# An antibody Fv against a streptococcal thioesterase domain-containing protein

The target was a thioesterase domain-containing protein from Streptococcus.

Target sequence: MTTEVTESALNYYGNAHGGYLFTLCDQMAGIMARSTGVDAVTLQANVNYLKAGHLGDRLTIEGTFLHKGRKAQLIEVTARNQDGLLLTKVSVTMFVTS

Starting heavy (HC) and light (LC) chains, each numbered sequentially: VH: QVQLQQSGTELVMPGASVKMSCKASGYTSTEYNSHWVKQRPGQGLEWIGSIYSGNGKTSHNEKFKGKATLTVDESSSTAYMQLSSLTSEDSAVYFCSRQDSIELDKFYWGQGTSVTVSS VL: DIVLTQSPAILSVSPGERVSFSCRASQNIFGDLHWYQQRTNESPRLIIKYANRLDSGIPSRFSGSGSGTDFTLSINSVESEDIADYYCQQIFDETRTFGGGTKLELK

Co-folded model of the target and the binder:
């Protein structure tokens, strides 16, 4: 999934909000969980904000299954800029509700 | 199939400049980072710098600031590196490589350009 | 700058043996490490990306592991075509530093 950082995503310092980057990563985890044919909700997430995102950056959001269980899925999600630099890394535990 | 074709061998005099090219064929993405790597005979790989095709933004190894100038021509999918004020220390093989800026798992390498600075 | 230390400088092994290459980063780089193979007079060839992802067309005898500061490239049964220099590269920051390399040779 790719997207561009717009002005509405900026914090006071002119960088992409951490919450914006987290929301993109959580959305990716949800999409991945549903792609396995289940309904699921985020149970917990751990976030590392490593580098700032800036206005006009092209962000690539990528998810990887670390565990795909019957009741729980563990998904690692990364947000990288156009240079391939890691901006944010999230470990998301999805709870299967169906 | 994507191929990166680099320009041919250069024999140059000390103090001169040389400009080498790296052209992609079979490549459909318009957004990429082009990277340049130096290798002296019998030695390891040394990262020189990169340029983003989307806006021309560059990054350099501090050692090569002022030595290497990076540009891109998006219309021809060609990246360029110019080396200035050549000395014998610049005699090496120079590789280009490319990382797609949308499909970040796609990487390509050129065959190398040999530069020899004669005394 | 992020420094990558590869060890040992030279690995001498017999065909069919398992071999491991070490790369240590001077700081946490998460999984942002590539491994390259370079045969004599050839361009570097990407073999492992992002610490543990096998690149397309690379034999399954190659594998990568590790995260943070300690990374390992392994060949589970060395073949004669594997004779080459091996380099790690960090891609965590803009400088994209390479390690000093490890030479693989046959006994």
């Amino acid at each position: 999934m790719t997207t561009e950082v717009t002005e509405s995503a900026l914090n006071y310092y002119g960088n992409a909000h951490g919450g914006y980057l987290f929301t993109l990563c959580d959305q990716m985890a949800g999409i991945m969980a549903r792609s396995t044919g289940v309904d699921a909700v985020t149970l917990q997430a751990n976030v590392n904000y490593l580098k700032a995102g800036h206005l006009g950056d092209r962000l690539t959001i990528e998810g990887t299954f670390l565990h795909k269980g019957r009741k729980a899925q563990l998904i690692e999600v990364t947000a990288r800029n156009q240079d391939g630099l890691l901006l944010t890394k999230v470990s998301v535990t999805m709870f299967v509700t169906s | 199939q994507v191929q990166l074709q680099q320009s041919g061998t250069e024999l140059v005099m000390p103090g001169a400049s040389v400009k080498m090219s790296c052209k992609a064929s079979g490549y459909t993405s318009t957004e990429y980072n082009s990277h340049w790597v130096k290798q002296r005979p019998g030695q390891g790989l040394e990262w020189i710098g990169s340029i983003y095709s989307g806006n021309g933004k560059t990054s350099h190894n501090e050692k090569f600031k002022g030595k290497a100038t990076l540009t891109v021509d998006e219309s021809s999918s060609t990246a360029y590196m110019q080396l200035s004020s050549l000395t014998s220390e610049d005699s090496a093989v120079y590789f280009c490589s490319r990382q797609d800026s949308i499909e970040l798992d796609k990487f390509y390498w050129g065959q190398g350009t040999s530069v020899t600075v004669s005394s | 700058d992020i420094v990558l230390t590869q060890s040992p400088a030279i690995l001498s092994v017999s065909p069919g043996e398992r071999v491991s290459f070490s790369c240590r980063a001077s700081q946490n780089i998460f999984g942002d490490l590539h491994w390259y193979q370079q045969r004599t007079n050839e361009s570097p060839r990407l073999i492992i990306k992002y610490a543990n992802r096998l690149d397309s067309g690379i034999p399954s005898r190659f594998s990568g592991s590790g995260s943070g500061t300690d990374f390992t490239l392994s060949i589970n049964s060395v073949e004669s075509e594997d004779i080459a220099d091996y380099y790690c590269q960090q891609i965590f920051d803009e400088t994209r530093t390479f390690g000093g390399g490890t030479k693989l040779e046959l006994k």

Every structure and binding outcome here came from prediction, and none was measured.

## The target's D83 loop and its neighbours

The first step was HC Q99->R in CDR-H3, where the glutamine only grazed target D83 and G84. The edit was expected to enhance affinity, and it entered the baseline. The arginine lay against D83 and hydrogen-bonded to its backbone. HC H35 also gained packing and a hydrogen bond with D83, while HC N33 traded its bond to D83 for packing on target Q82. A long, positive side chain probably suited this acidic loop.

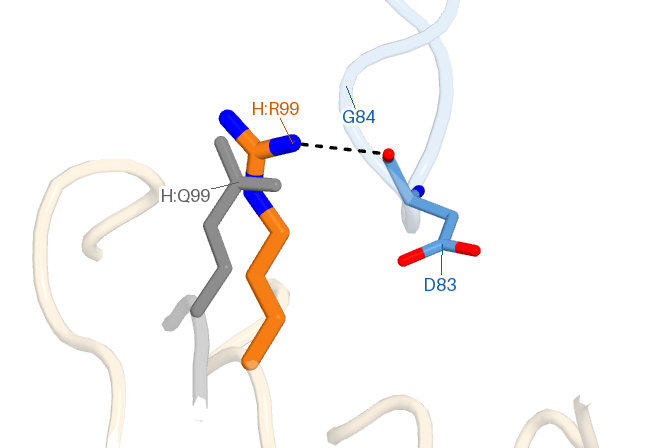
HC Q99->R beside target D83 and G84, with the old side chain gray, the new one orange and target residues blue. Each close-up shows one of several predicted models, with close polar atoms joined by dashes; the text goes by what most predictions agree on, which may be fewer bonds.

LC D93->L, in CDR-L3, replaced an aspartate that brushed target K51 and L85. Predicted affinity hardly moved, and the baseline kept the aspartate. Leucine was just as peripheral, although LC R96 lost its packing on L85. Neither charge nor hydrophobicity seemed to count for much here.

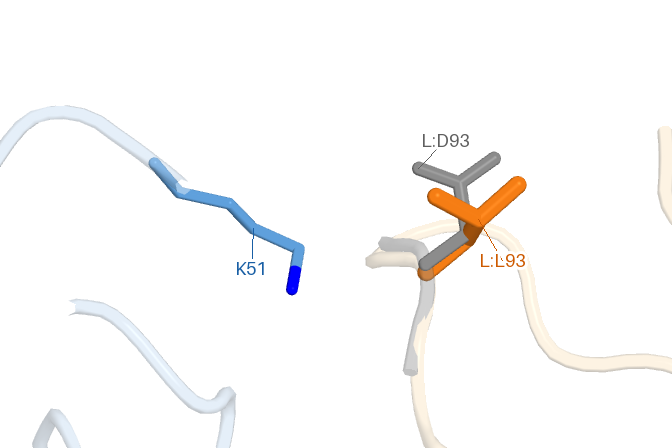
LC D93->L near target K51.

Next came HC H35->A in CDR-H1, removing the histidine that packed against target D83 and hydrogen-bonded to it. This was a predicted loss, so the histidine stayed. Alanine made no lasting contact, and the salt bridge from LC R96 to D83 disappeared. HC N33 shifted from target Q82 to D83, and HC R99 bonded to the Q82 backbone. The histidine likely helped organize the polar groups around the aspartate, a role these rearrangements did not fill.

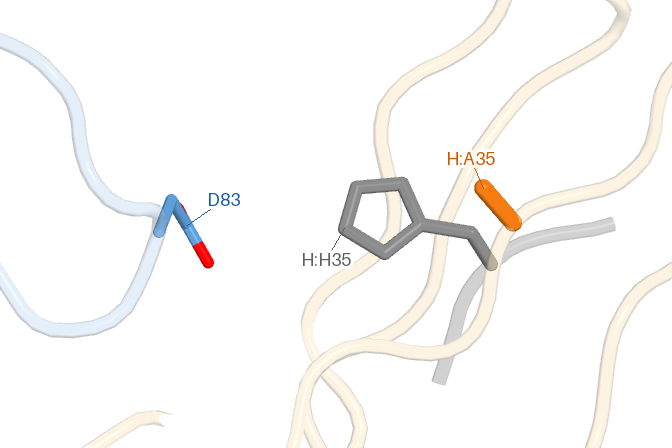
HC H35->A beside target D83.

## CDR-H2 and target E4 and Q82

HC G54->K put a side chain on a glycine that had no stable contact with the target. The calculation favored it, and the lysine joined HC R99 in the baseline. It formed a salt bridge with target E4 and a hydrogen bond to the backbone of target G56. These new interactions apparently outweighed the cost of bringing a positive charge close to target R58.

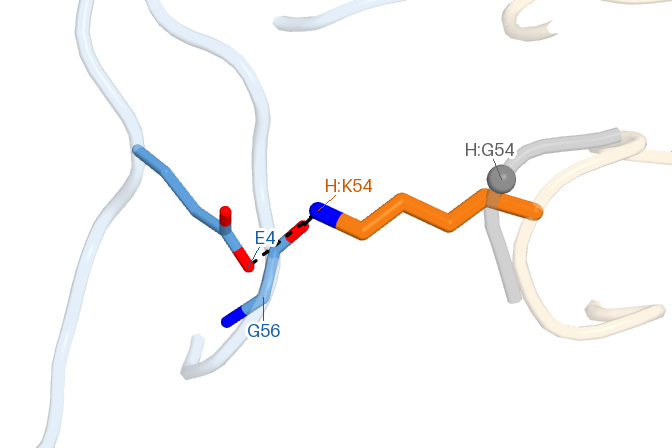
HC G54->K with target E4 and G56.

In the following step, HC Y52->E exchanged a tyrosine that rested on target Q82. The result was far inferior by the score and was discarded. Glutamate still packed on Q82 and even hydrogen-bonded to it, but HC N33 gave up its bond to the Q82 backbone for one to target D83. The broad ring may have mattered more than an added polar contact, and a partly buried carboxylate is costly to desolvate.

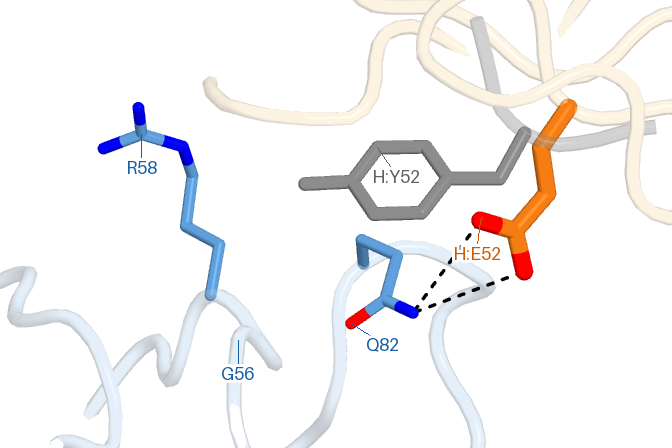
HC Y52->E among target G56, R58 and Q82.

## From the target's T60 and R80 to the D83 loop

HC L104->F, in CDR-H3, enlarged a leucine that lay across target T60, R80 and G84. The calculation had no real preference, and leucine remained. Phenylalanine covered the same residues. Elsewhere, HC E31 gained packing on target R58, and HC R99 lost its bond to the target D83 backbone. The patch seemed to have room for a ring without rewarding it.

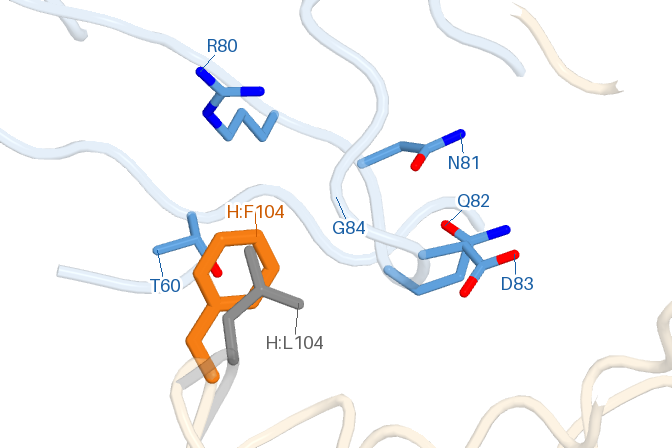
HC L104->F against target T60 and the stretch from R80 to G84.

HC S50->A took the hydroxyl off a CDR-H2 serine at the fringe of target D83. The edit was neutral by the score and was not kept. Alanine was equally marginal, and HC L104 slipped off target R80. The hydroxyl was probably contributing little.

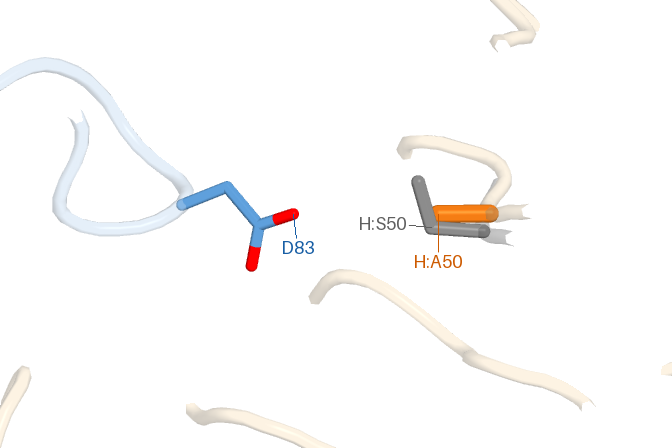
HC S50->A near target D83.

HC R99->P replaced the arginine that packed on target D83 and bonded to its backbone. A large predicted loss followed, and the baseline retained arginine. Proline only skimmed target Q82 and D83. In addition, HC S101 lost its hold on Q82, and HC L104 left target T60. Beyond removing the arginine's contacts, proline's constrained backbone may have reshaped CDR-H3.

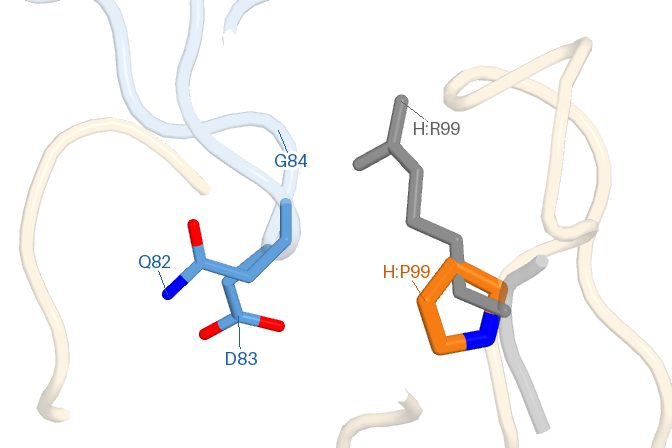
HC R99->P beside target Q82, D83 and G84.

LC Y50->W, in CDR-L2, changed the aromatic ring lying against target R80. Expected affinity was about the same, so tyrosine stayed. Tryptophan also packed on R80. HC R99 gained a salt bridge with target D83, while LC R53 lost its bridge with target E62. Either ring appeared to be an adequate partner for the arginine.

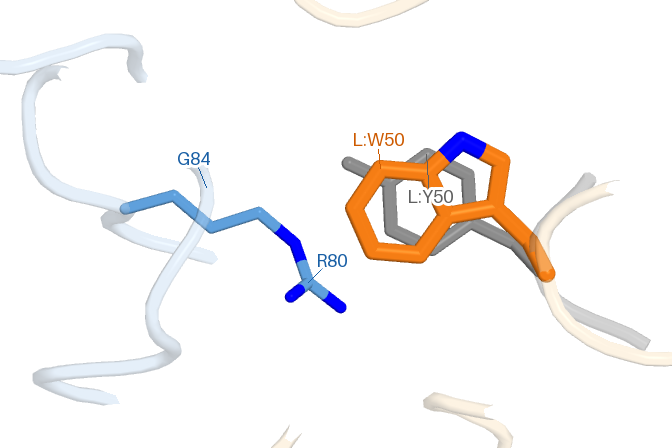
LC Y50->W with target R80 and G84.

HC L104->I moved the branch point of the leucine covering target T60, R80 and G84. It brought neither a predicted gain nor a loss, and the baseline stood. Isoleucine held T60 and R80 but no longer packed on G84. Together with phenylalanine, this suggested a patch that accepted hydrophobic side chains of varied shape.

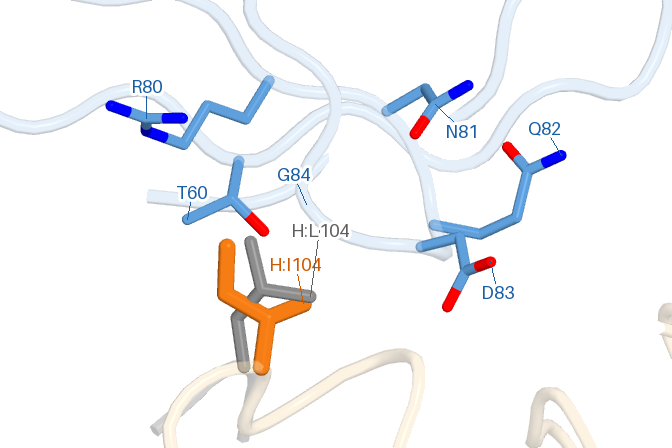
HC L104->I against target T60 and the stretch from R80 to G84.

## The rim at target L50, K89 and H54

LC F30->H, in CDR-L1, replaced a phenylalanine packed against target L50 and K89. The two designs were about level by the score, and phenylalanine was retained. Histidine gave up that packing and hydrogen-bonded to K89 instead, so a polar contact may have roughly compensated for a nonpolar one.

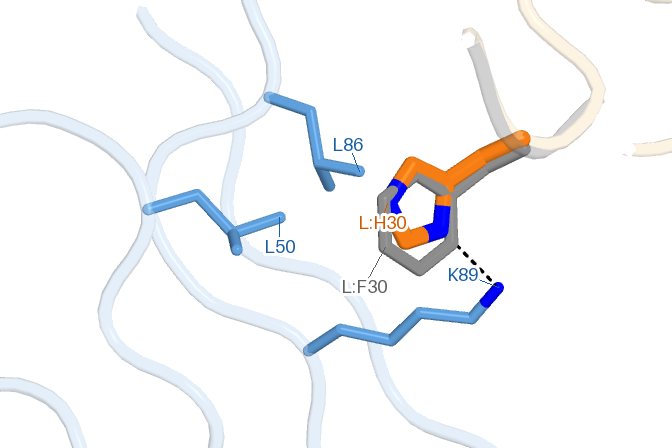
LC F30->H near target L50, L86 and K89.

HC K57->T shortened a CDR-H2 lysine that only just reached target H54. Predicted affinity was essentially unchanged, and the edit was set aside. Threonine had no persistent target contact, and HC L104 lost its packing on target R80. The lysine's glancing contact was probably dispensable.

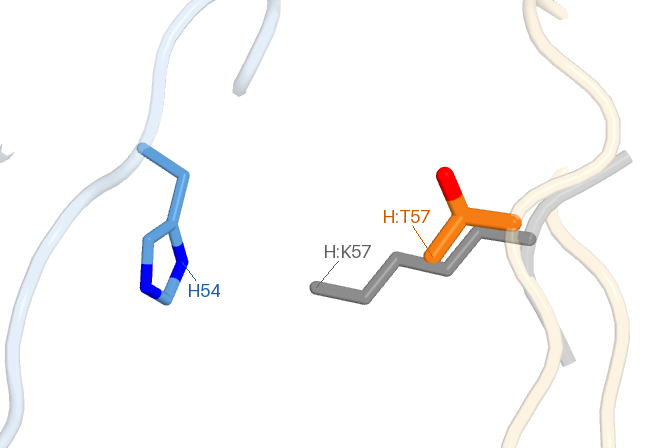
HC K57->T near target H54.

## The heavy chain around target Q82, R58 and E4

HC S101->Q lengthened a CDR-H3 serine that sat against target Q82 and hydrogen-bonded to its backbone. This was expected to reduce affinity sharply and was dropped. Glutamine preserved both interactions, but HC R99 lost its bond to the target D83 backbone, and HC L104 came away from target R80 and G84. The extra length may have pushed neighbouring CDR-H3 residues out of place.

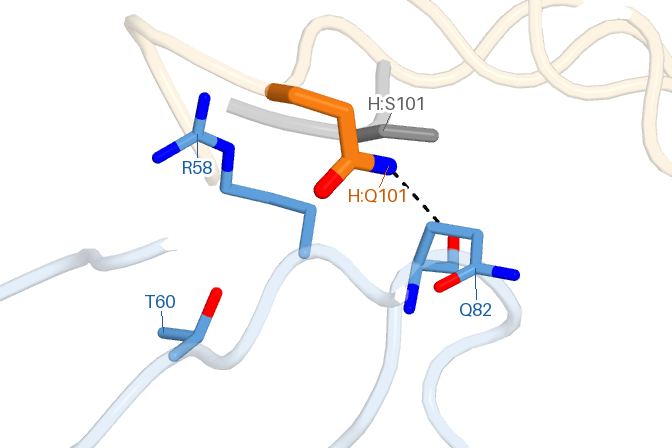
HC S101->Q among target R58, T60 and Q82.

HC S101->F put a ring in place of the same serine, with its packing and backbone bond at target Q82. The calculation strongly disfavored it, and serine stayed. Phenylalanine packed on target R58 and Q82 but lacked the hydrogen bond. At target D83, HC N33 and S50 gained bonds, while HC H35 lost its bond and N33 its packing. HC E31 also packed on R58, and HC K54 was no longer close to that arginine. Since glutamine kept the Q82 bond and still fared poorly, bulk was the likeliest shared problem.

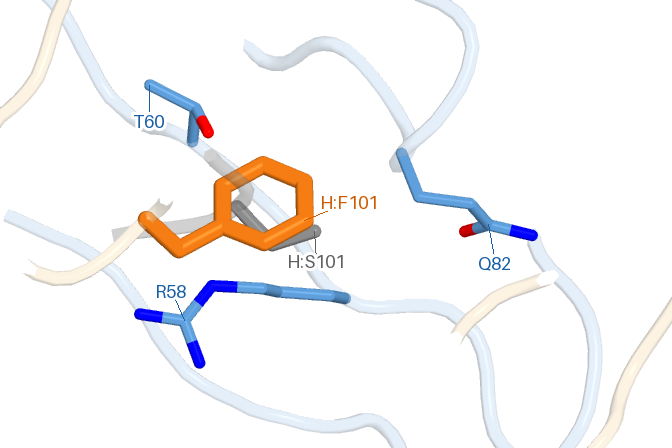
HC S101->F among target R58, T60 and Q82, with the old binder laid onto the new pose.

HC K54->F replaced the lysine that paired with target E4 and bonded to the target G56 backbone, close to target R58. The predicted loss was large, and lysine was kept. Phenylalanine merely grazed E4, and relief from the like charge of R58 did not make up for the missing interactions. The lysine's advantage over glycine thus probably came from its charged tip rather than simply from filling space.

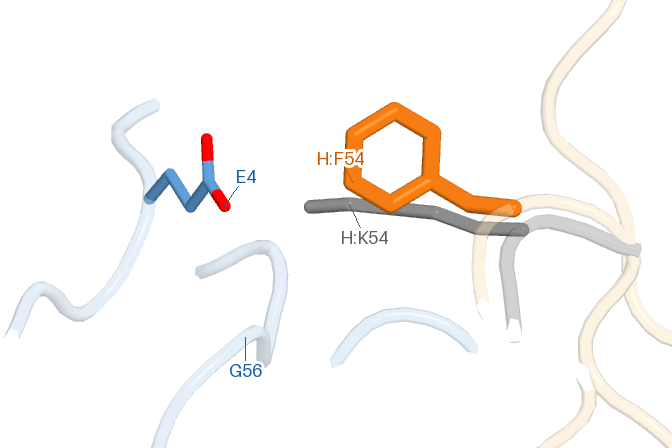
HC K54->F with target E4 and G56.

## What the target wanted

The best design carried HC Q99->R and HC G54->K. It was far superior to the start by the score, although its predicted interface was only moderately confident.

Final sequences: VH: QVQLQQSGTELVMPGASVKMSCKASGYTSTEYNSHWVKQRPGQGLEWIGSIYSKNGKTSHNEKFKGKATLTVDESSSTAYMQLSSLTSEDSAVYFCSRRDSIELDKFYWGQGTSVTVSS VL: DIVLTQSPAILSVSPGERVSFSCRASQNIFGDLHWYQQRTNESPRLIIKYANRLDSGIPSRFSGSGSGTDFTLSINSVESEDIADYYCQQIFDETRTFGGGTKLELK

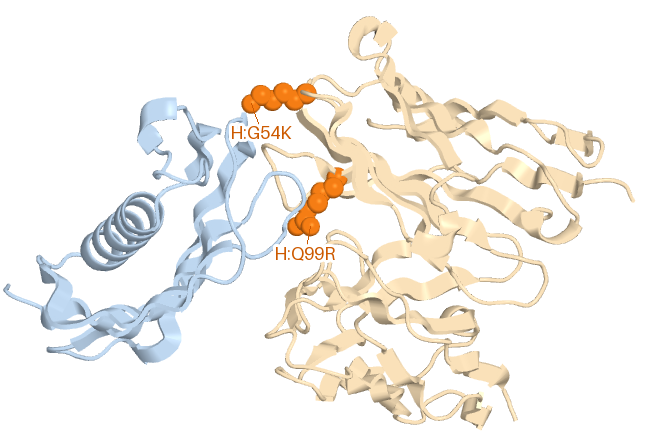
The whole final complex, with the target pale blue, the binder pale orange and side chains that differ from the start as orange spheres.

The predictions favored a close, polar grip on the target's Q82 and D83 loop: arginine at HC 99 and histidine at HC 35 against D83, with tyrosine at HC 52 and a small serine at HC 101 against Q82. They also favored lysine at HC 54, reaching target E4 and the G56 backbone.

Each hydrophobic residue tried at HC 104 served about equally, as did tyrosine or tryptophan at LC 50 and phenylalanine or histidine at LC 30. HC 50, HC 57 and LC 93 were indifferent to the edits tried. The salt bridges from HC E31 to target R58, LC D32 to R80, LC R53 to E62 and LC R96 to D83 were present in the final model, but those binder residues were never edited.

The calculations argued against bulk at HC 101, proline at HC 99, glutamate at HC 52, phenylalanine in place of lysine at HC 54, and trimming HC H35 to alanine.